Reading a minibinder's interface with a coiled-coil helix

The binder covers one long face of a target helix, a stripe of hydrophobic side chains bordered by charged ones. The target is a t-SNARE coiled-coil homology domain-containing protein from Parcubacteria group bacterium Greene0416_14, and the binder is an 81-residue minibinder that lays two helices along it. Every structure and binding outcome here is computed, not measured.

Target sequence: MDNATKKFITEQNEKLDKKIDESVEKLDQKIEKFDKKIDNQTEKILAAMAEYAQRIDEKFEKIDERFDNVEISIGKIHEEIDQLRDRVIVLERHTHIG

Starting binder: SNEKNKARAKQVIAAVKGIIAKVEKGIRKTKKLIRDLEAEPSSSKIEGLIKELKSILAEYQDLLAEGEPLLAAAQALLASL

Structure prediction before any mutation:
């Protein structure tokens, strides 16, 4: 093999090595972009869930208060009914209606 | 790391499942109280309380409708990790 042929083969091997290195670097960059995309999606979902949980805590406190007020109002209505029934009993005793 | 994100996803999934279970319990309690009041003699006071409870029920249903897609998204994220 003459020197001109050896030089040509060496130069072609160097071009191939450089092309391989560039392909590996492109693949590494693509992998890194994908990793960043997964991390961004994870953070968005976790942030949305944290905001949901915080909003739920605020809503539960207010809903509990509203529910307590409804239960108190029901109790007052039932007390008024009992008081009216007692007045009817007293009136019936005084008028001999029943 | 991927393992750190899996652990975070599992923790948040468990927390949101717990919240959804509480919302579903609140829906059942509210529906029961509405039915109990509807069985009582009608009055403007009773009708007002039913209206308030229906408003509470709608808030619970909105919270459920918001939470279920978030849970599904978190479960899909975990499956992709």
């Amino acid at each position: 093999m003459d020197n001109a042929t050896k030089k040509f083969i060496t130069e072609q091997n160097e071009k191939l090595d450089k092309k391989i290195d560039e392909s590996v670097e492109k693949l590494d960059q693509k992998i890194e972009k994908f990793d960043k995309k997964i991390d961004n999606q994870t953070e968005k979902i976790l942030a949305a869930m944290a905001e949901y949980a915080q909003r739920i805590d605020e809503k539960f406190e207010k809903i509990d208060e509203r529910f307590d007020n409804v239960e108190i109002s029901i109790g007052k209505i039932h007390e008024e009914i009992d008081q009216l029934r007692d007045r009817v009993i007293v009136l019936e005793r005084h008028t001999h209606i029943g | 790391s991927n393992e750190k994100n899996k652990a975070r996803a599992k923790q948040v999934i468990a927390a949101v499942k717990g919240i959804i279970a509480k919302v579903e319990k609140g829906i059942r309690k509210t529906k029961k109280l509405i039915r109990d009041l509807e069985a009582e003699p009608s009055s403007s006071k009773i009708e007002g309380l039913i209206k308030e409870l229906k408003s509470i029920l709608a808030e619970y249903q909105d919270l459920l409708a918001e939470g279920e897609p978030l849970l599904a998204a978190a479960q899909a994220l975990l499956a992709s990790l």

Each step makes substitutions in the binder and compares the variant with the parent, the best design so far.

Step 1. Q: Is the variant with Asn5→Gly, Glu52→Gln and Glu59→Tyr predicted to be a stronger binder?
A: No, far weaker, and the parent stays. In the parent, Asn5 on the first helix hydrogen-bonds to target Asp39 and touches target Thr42, while Glu52 and Glu59 on the second both form salt bridges with target Arg66. The variant cannot be placed reliably, so its contacts are unknown. Removing both negative charges beside that arginine may be costly, but glycine could also loosen the first helix.

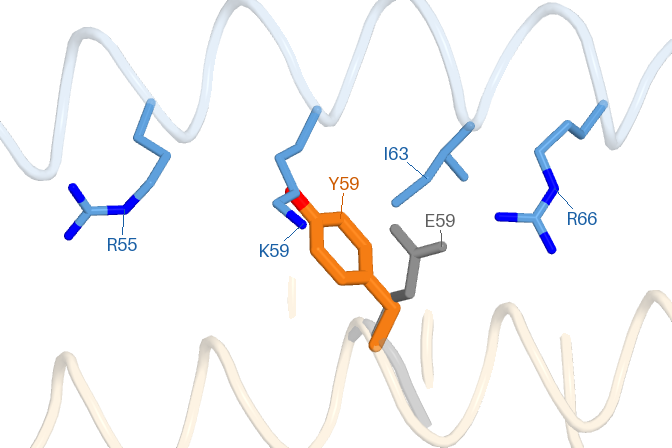
Glu59→Tyr, with the variant laid onto the parent's pose near target Arg55, Lys59, Ile63 and Arg66; in close-ups the old side chain is gray, the new one orange and target residues blue. Throughout, dashed lines are the polar contacts of just the one model drawn; some don't hold up in repeat predictions, and the text doesn't count them.

Step 2. Q: For binding to the target, is the variant with Arg8→Ala, Ala15→Gln and Lys45→Arg an upgrade or a downgrade?
A: A predicted upgrade, and it becomes the parent. On the first helix, Ala8 gives up arginine's salt bridge with target Glu43 but still touches target Leu46, and Gln15 reaches target Met49 where alanine had no steady contact. On the second, Arg45 keeps lysine's contacts with target Ile77 and Glu80. Binder Asn5 and Val12 also shift partners. The first helix may sit more comfortably, though no single substitution can take the credit.

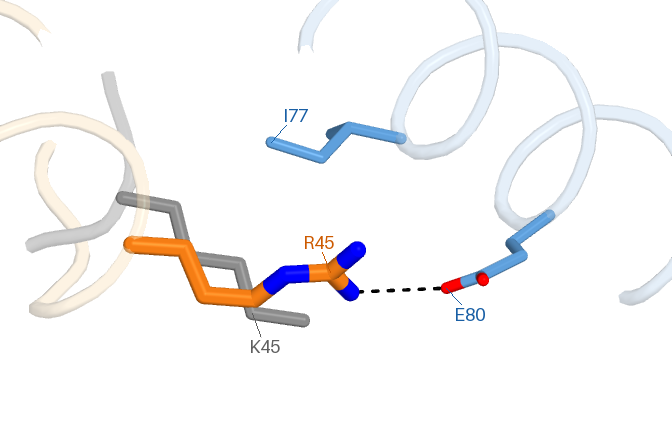
Lys45→Arg beside target Ile77 and Glu80.

Step 3. Q: Would dropping Lys22→Pro from the panel mean missing a better binder?
A: No, it is predicted to bind about the same, and the parent stays. Lys22, midway along the first helix, rests against target Phe60. Proline has no lasting contact, and binder Tyr60 loses that ring too. Since proline also tends to disrupt helices, the contacts do not explain this tolerance.

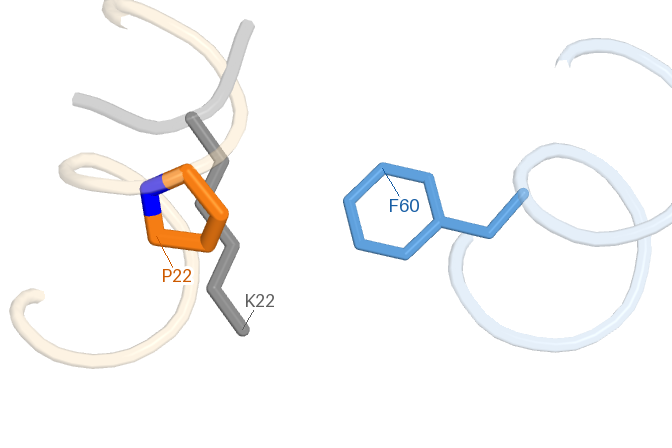
Lys22→Pro beside target Phe60.

Step 4. Q: Does combining Ser1→His, Lys29→Leu and Leu33→Val give a stronger binder?
A: No, the prediction is for a much weaker one, so none is kept. The parent's Ser1 is clear of the target, while Lys29 and Leu33 on the first helix lie against target Phe67, with Leu33 also reaching target Ile74. No dependable pose emerges for the variant. Valine is shorter than leucine and less suited to helices, but the cause cannot be assigned to one substitution.

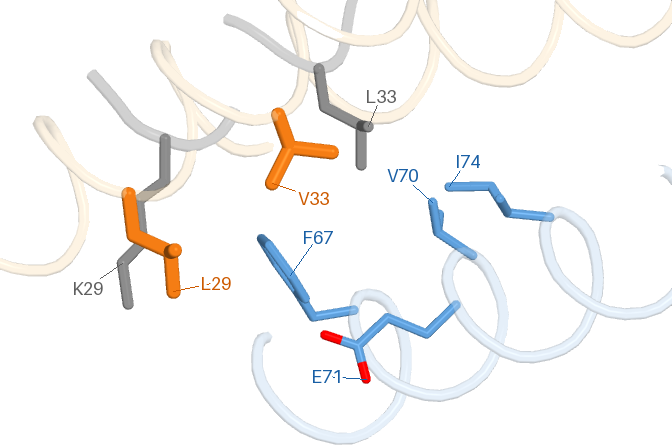
Leu33→Val and Lys29→Leu near target Phe67, Val70, Glu71 and Ile74.

Step 5. Q: Is the variant with Ala8→Thr, Glu52→Arg and Leu53→Met an upgrade or a downgrade for binding?
A: A large predicted downgrade, and it is set aside. The binder adopts a different pose, with position 8 moving from target Leu46 to distant Leu91. Arg52 pairs with target Asp64 and Asp68, where glutamate paired with target Arg66. Met53 keeps leucine's contact with target Phe67 but loses Val70. Repulsion between Arg52 and target Arg66 plausibly disfavors the original pose, although that substitution is not tested alone.

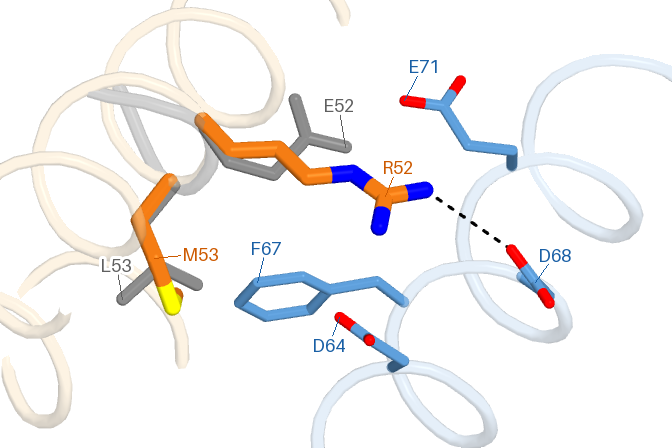
Glu52→Arg and Leu53→Met, with the parent laid onto the variant's pose, near target Asp64, Phe67, Asp68 and Glu71.

Step 6. Q: If Gly67→Leu is left off the panel, is a better binder missed?
A: Yes, keep it; it is predicted to bind better and becomes the parent. Gly67, on the second helix, only grazes target Tyr52, whereas leucine packs against target Ile56. It probably fills a gap over the hydrophobic stripe, and it also favors a helix more than glycine does. The first helix adjusts too: binder Asn5 and Ala9 gain contact with target Leu46 as binder Ala8 draws away.

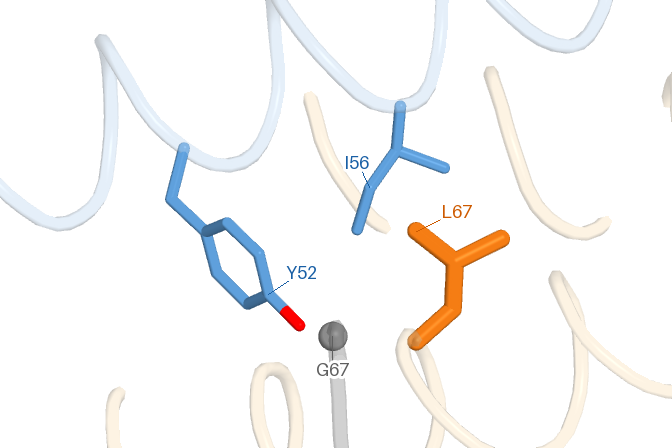
Gly67→Leu beside target Tyr52 and Ile56.

Step 7. Q: Is the Gln15→Met variant a stronger binder?
A: No, it is expected to bind about as well, so Gln15 stays. In the current parent, this glutamine hydrogen-bonds to the backbone of target Ala50 and touches target Ala53. Methionine keeps only the Ala53 contact, suggesting that the hydrogen bond adds little.

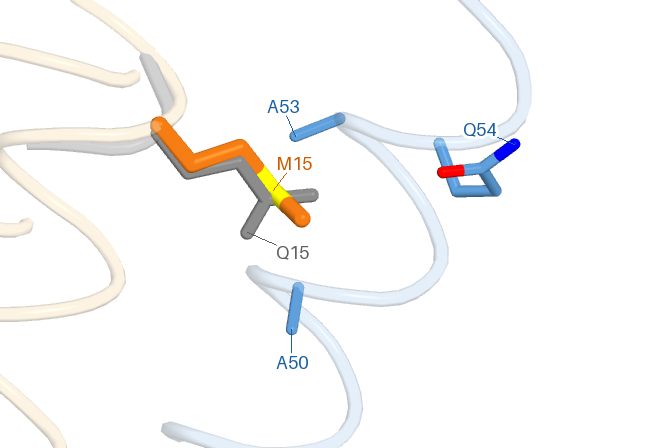
Gln15→Met near target Ala50, Ala53 and Gln54.

Step 8. Q: For binding, does Ser55→Glu count as an upgrade or a downgrade?
A: Neither; it is modelled as a sideways move and is not kept. Ser55, on the second helix, hydrogen-bonds to target Arg66. Glutamate could in principle form a salt bridge, yet it hardly reaches the arginine. With binder Glu52 and Glu59 already paired there, another acid may have little to offer.

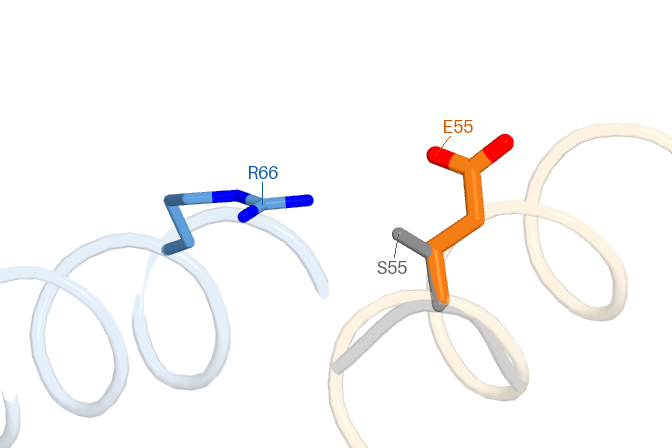
Ser55→Glu beside target Arg66.

Step 9. Q: Would discarding the variant with Ala8→Glu, Lys29→Asp and Ile56→Met mean losing a better binder?
A: No, drop it; predicted binding declines steeply. The pose changes, taking position 8 from the edge of target Leu46 to target Arg87 and Leu91. Asp29 loses lysine's contact with target Phe67. Binder Ile56 sits among target Ile63, Arg66 and Phe67, whereas Met56 meets Phe67, Val70, Glu71 and Ile74. Changing that central side chain may spoil the fit, or the added acids may clash with an acid-rich target; their effects cannot be separated.

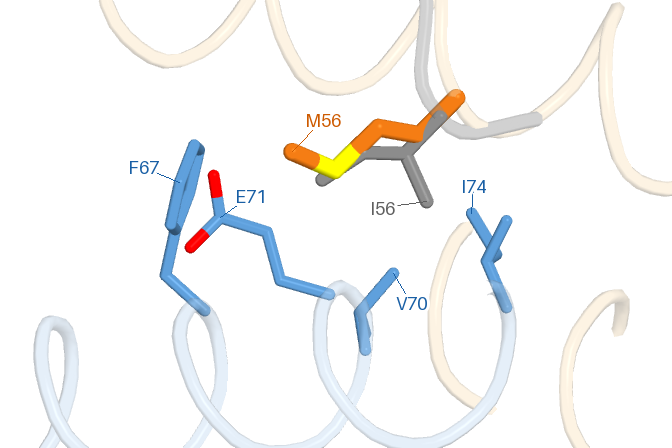
Ile56→Met, with the parent laid onto the variant's pose, near target Phe67, Val70, Glu71 and Ile74.

Step 10. Q: Does Glu66→Lys make a stronger binder?
A: No, computed binding is about level, and the parent stays. Glu66, on the second helix, hydrogen-bonds to target Tyr52. Lysine loses that bond and puts a positive charge near target Lys59. The lack of a penalty suggests an exposed position, where flexible side chains and water can soften repulsion.

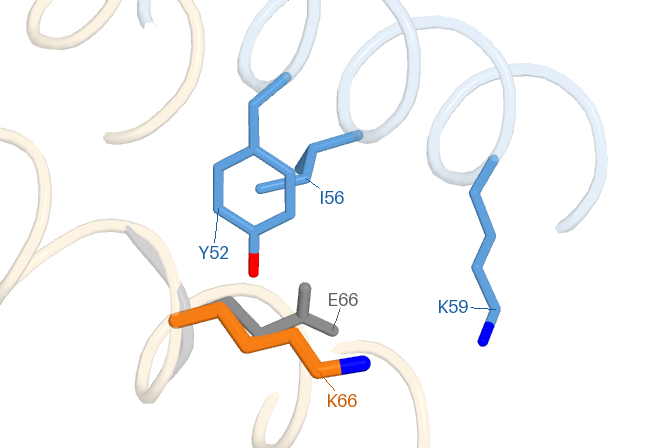
Glu66→Lys near target Tyr52, Ile56 and Lys59.

Step 11. Q: Is Gln15→Ile an upgrade or a downgrade for binding?
A: Neither; the prediction moves sideways, and glutamine is retained. Isoleucine cannot hydrogen-bond to the backbone of target Ala50 and only brushes target Ala53. Together with methionine, it suggests that position 15 does not depend on glutamine's particular contacts.

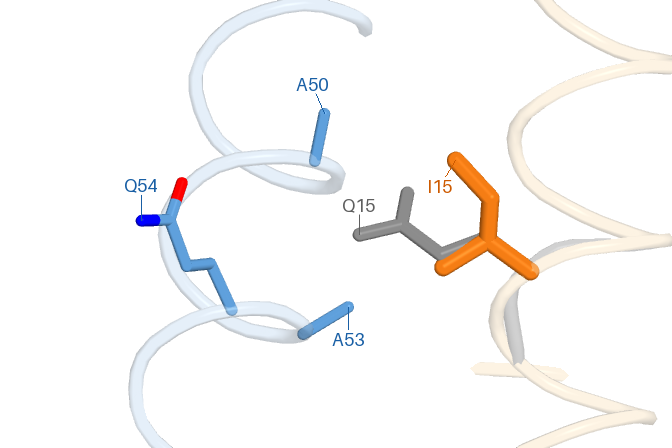
Gln15→Ile near target Ala50, Ala53 and Gln54.

Step 12. Q: Would a panel without the combination of Lys29→Glu, Leu33→Asn and Leu49→Val miss a better binder?
A: No, it is expected to bind about the same, and the parent stands. Glu29 still lies against target Phe67. Asn33 trades packing on target Phe67 and Ile74 for a hydrogen bond to target Glu71. On the second helix, Val49 keeps target Ile74 but loses Val70 and Ser73, and binder Ile56 loses target Ile63. The new bond may offset lost packing. Either way, neither shortening Leu33 nor placing an acid at 29 is necessarily harmful.

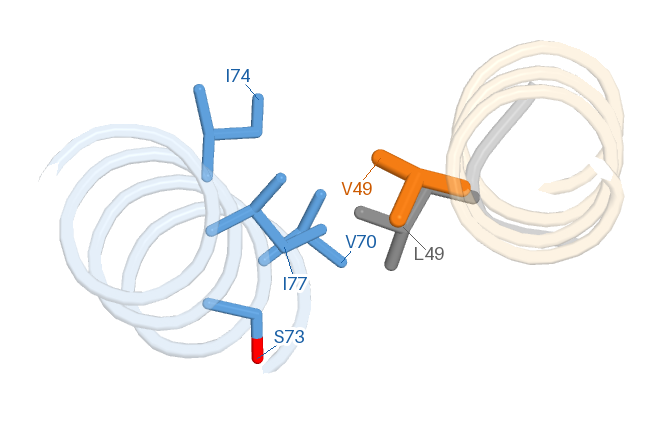
Leu49→Val near target Val70, Ser73, Ile74 and Ile77.

Step 13. Q: Is the Ala74→Ile variant a stronger binder?
A: No, it is predicted to bind about as well and is not carried forward. Ala74, late in the second helix, scarcely meets target Met49. Isoleucine packs against that methionine, and binder Val12 gains contact with it too, but binder Leu77 loses its own. The extra bulk seems to redistribute packing more than add to it.

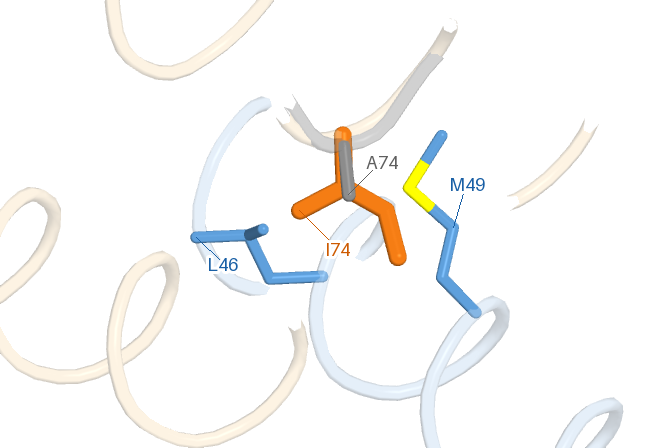
Ala74→Ile beside target Leu46 and Met49.

Step 14. Q: For binding to the target, is Ala8→Tyr an upgrade or a downgrade?
A: Neither; predicted binding holds steady, so Ala8 stays. Alanine only skims target Leu46, while the tyrosine ring lies across target Glu43, Leu46 and Ala47. There is evidently room for a large side chain, but this partly polar edge may offer little reward for covering it.

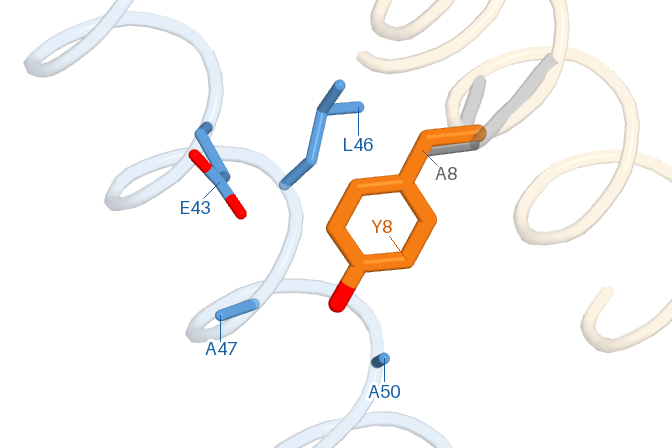
Ala8→Tyr near target Glu43, Leu46, Ala47 and Ala50.

Step 15. Q: Would dropping Leu49→Gly mean passing over a better binder?
A: No, modelled binding is about the same, and the parent is unchanged. Leucine packs against target Val70, Ser73 and Ile74, contacts that glycine all but abandons. Binder Leu33 also loses target Ile74, and binder Ser55 loses its bond to target Arg66. Meanwhile, binder Lys29 gains a salt bridge and Tyr60 a hydrogen bond, both with target Asp64, which may compensate. As with valine, a smaller residue is tolerated here.

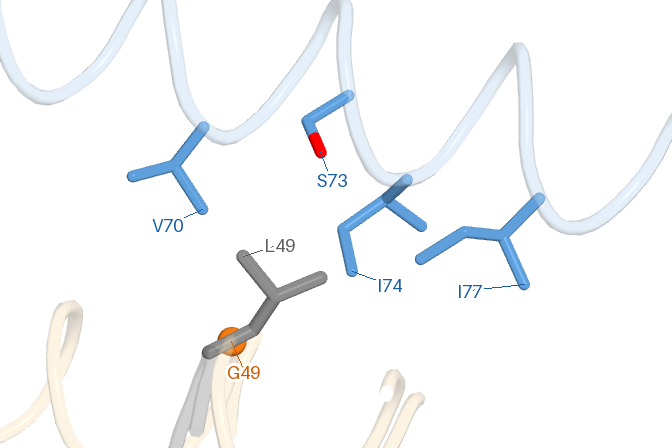
Leu49→Gly near target Val70, Ser73, Ile74 and Ile77.

Step 16. Q: Does Leu77→Val give a stronger binder?
A: No, it is expected to bind about as well, and Leu77 stays. Near the end of the second helix, leucine spans target Thr42, Leu46 and Met49, while the shorter valine reaches only Leu46. The outer contacts at this end of the interface appear to contribute little.

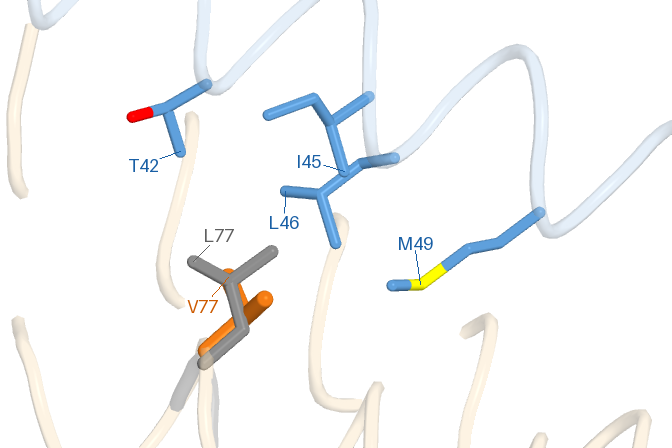
Leu77→Val near target Thr42, Ile45, Leu46 and Met49.

Step 17. Q: Is the variant with Lys29→Phe, Tyr60→Ser and Leu81→Met an upgrade or a downgrade?
A: Neither; it is a predicted sideways move and is not adopted. Phe29 makes less contact with target Phe67 than lysine does, and Ser60 gives up most of tyrosine's packing on target Phe60 and Ile63. At the binder's tail, Met81 grazes target Thr42, as leucine does, and also Leu46. Binder Lys22 loses its salt bridge with target Glu61, and binder Glu59 loses target Ile63. These losses do not explain the level outcome.

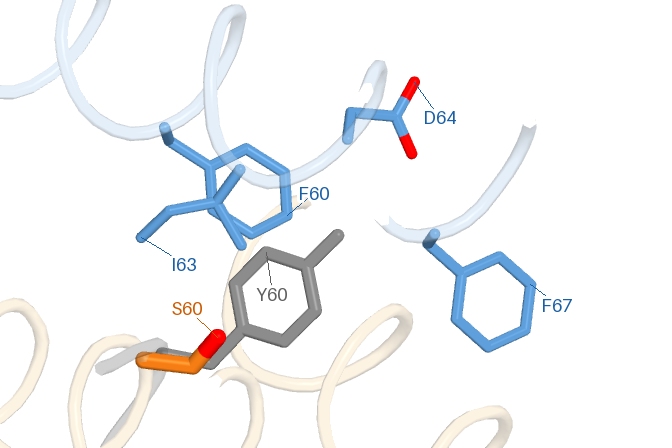
Tyr60→Ser near target Phe60, Ile63, Asp64 and Phe67.

The best design overall comes from step 6 and carries Arg8→Ala, Ala15→Gln, Lys45→Arg and Gly67→Leu. It is predicted to bind far better than the starting design, with a confidently modelled interface.

Final binder: SNEKNKAAAKQVIAQVKGIIAKVEKGIRKTKKLIRDLEAEPSSSRIEGLIKELKSILAEYQDLLAELEPLLAAAQALLASL

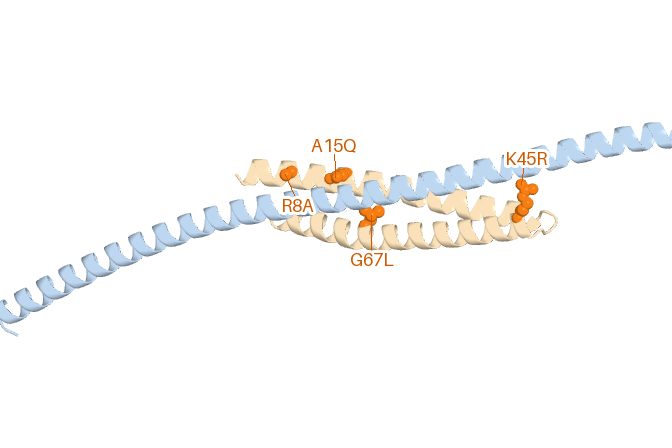
The final complex, with the target pale blue, the binder pale orange and side chains that differ from the start as orange spheres.

What does this target want from a binder? The predictions favor hydrophobic cover along its stripe. Binder Leu63, Leu67 and Leu70 cover target Met49 through Ile63; binder Thr30, Leu53 and Ile56 meet target Phe67; and binder Leu37 and Ile46 meet target Ile74 and Ile77. The clearest evidence is for leucine over glycine at binder position 67, the only substitution that improves predicted binding alone.

At the stripe's border, the predictions favor complementary charge: glutamates at binder positions 52 and 59 for target Arg66, and a basic residue at binder position 45 for target Glu80. Binder positions 8, 15, 22, 49, 55, 66, 74 and 77 each tolerate a single substitution without benefit, so extra bulk or contacts do not guarantee a gain.

The changes to avoid are those that remove the acids facing target Arg66 or replace binder Leu53 or Ile56. Every variant that does so is predicted to bind far worse, though each carries other substitutions that may share the blame.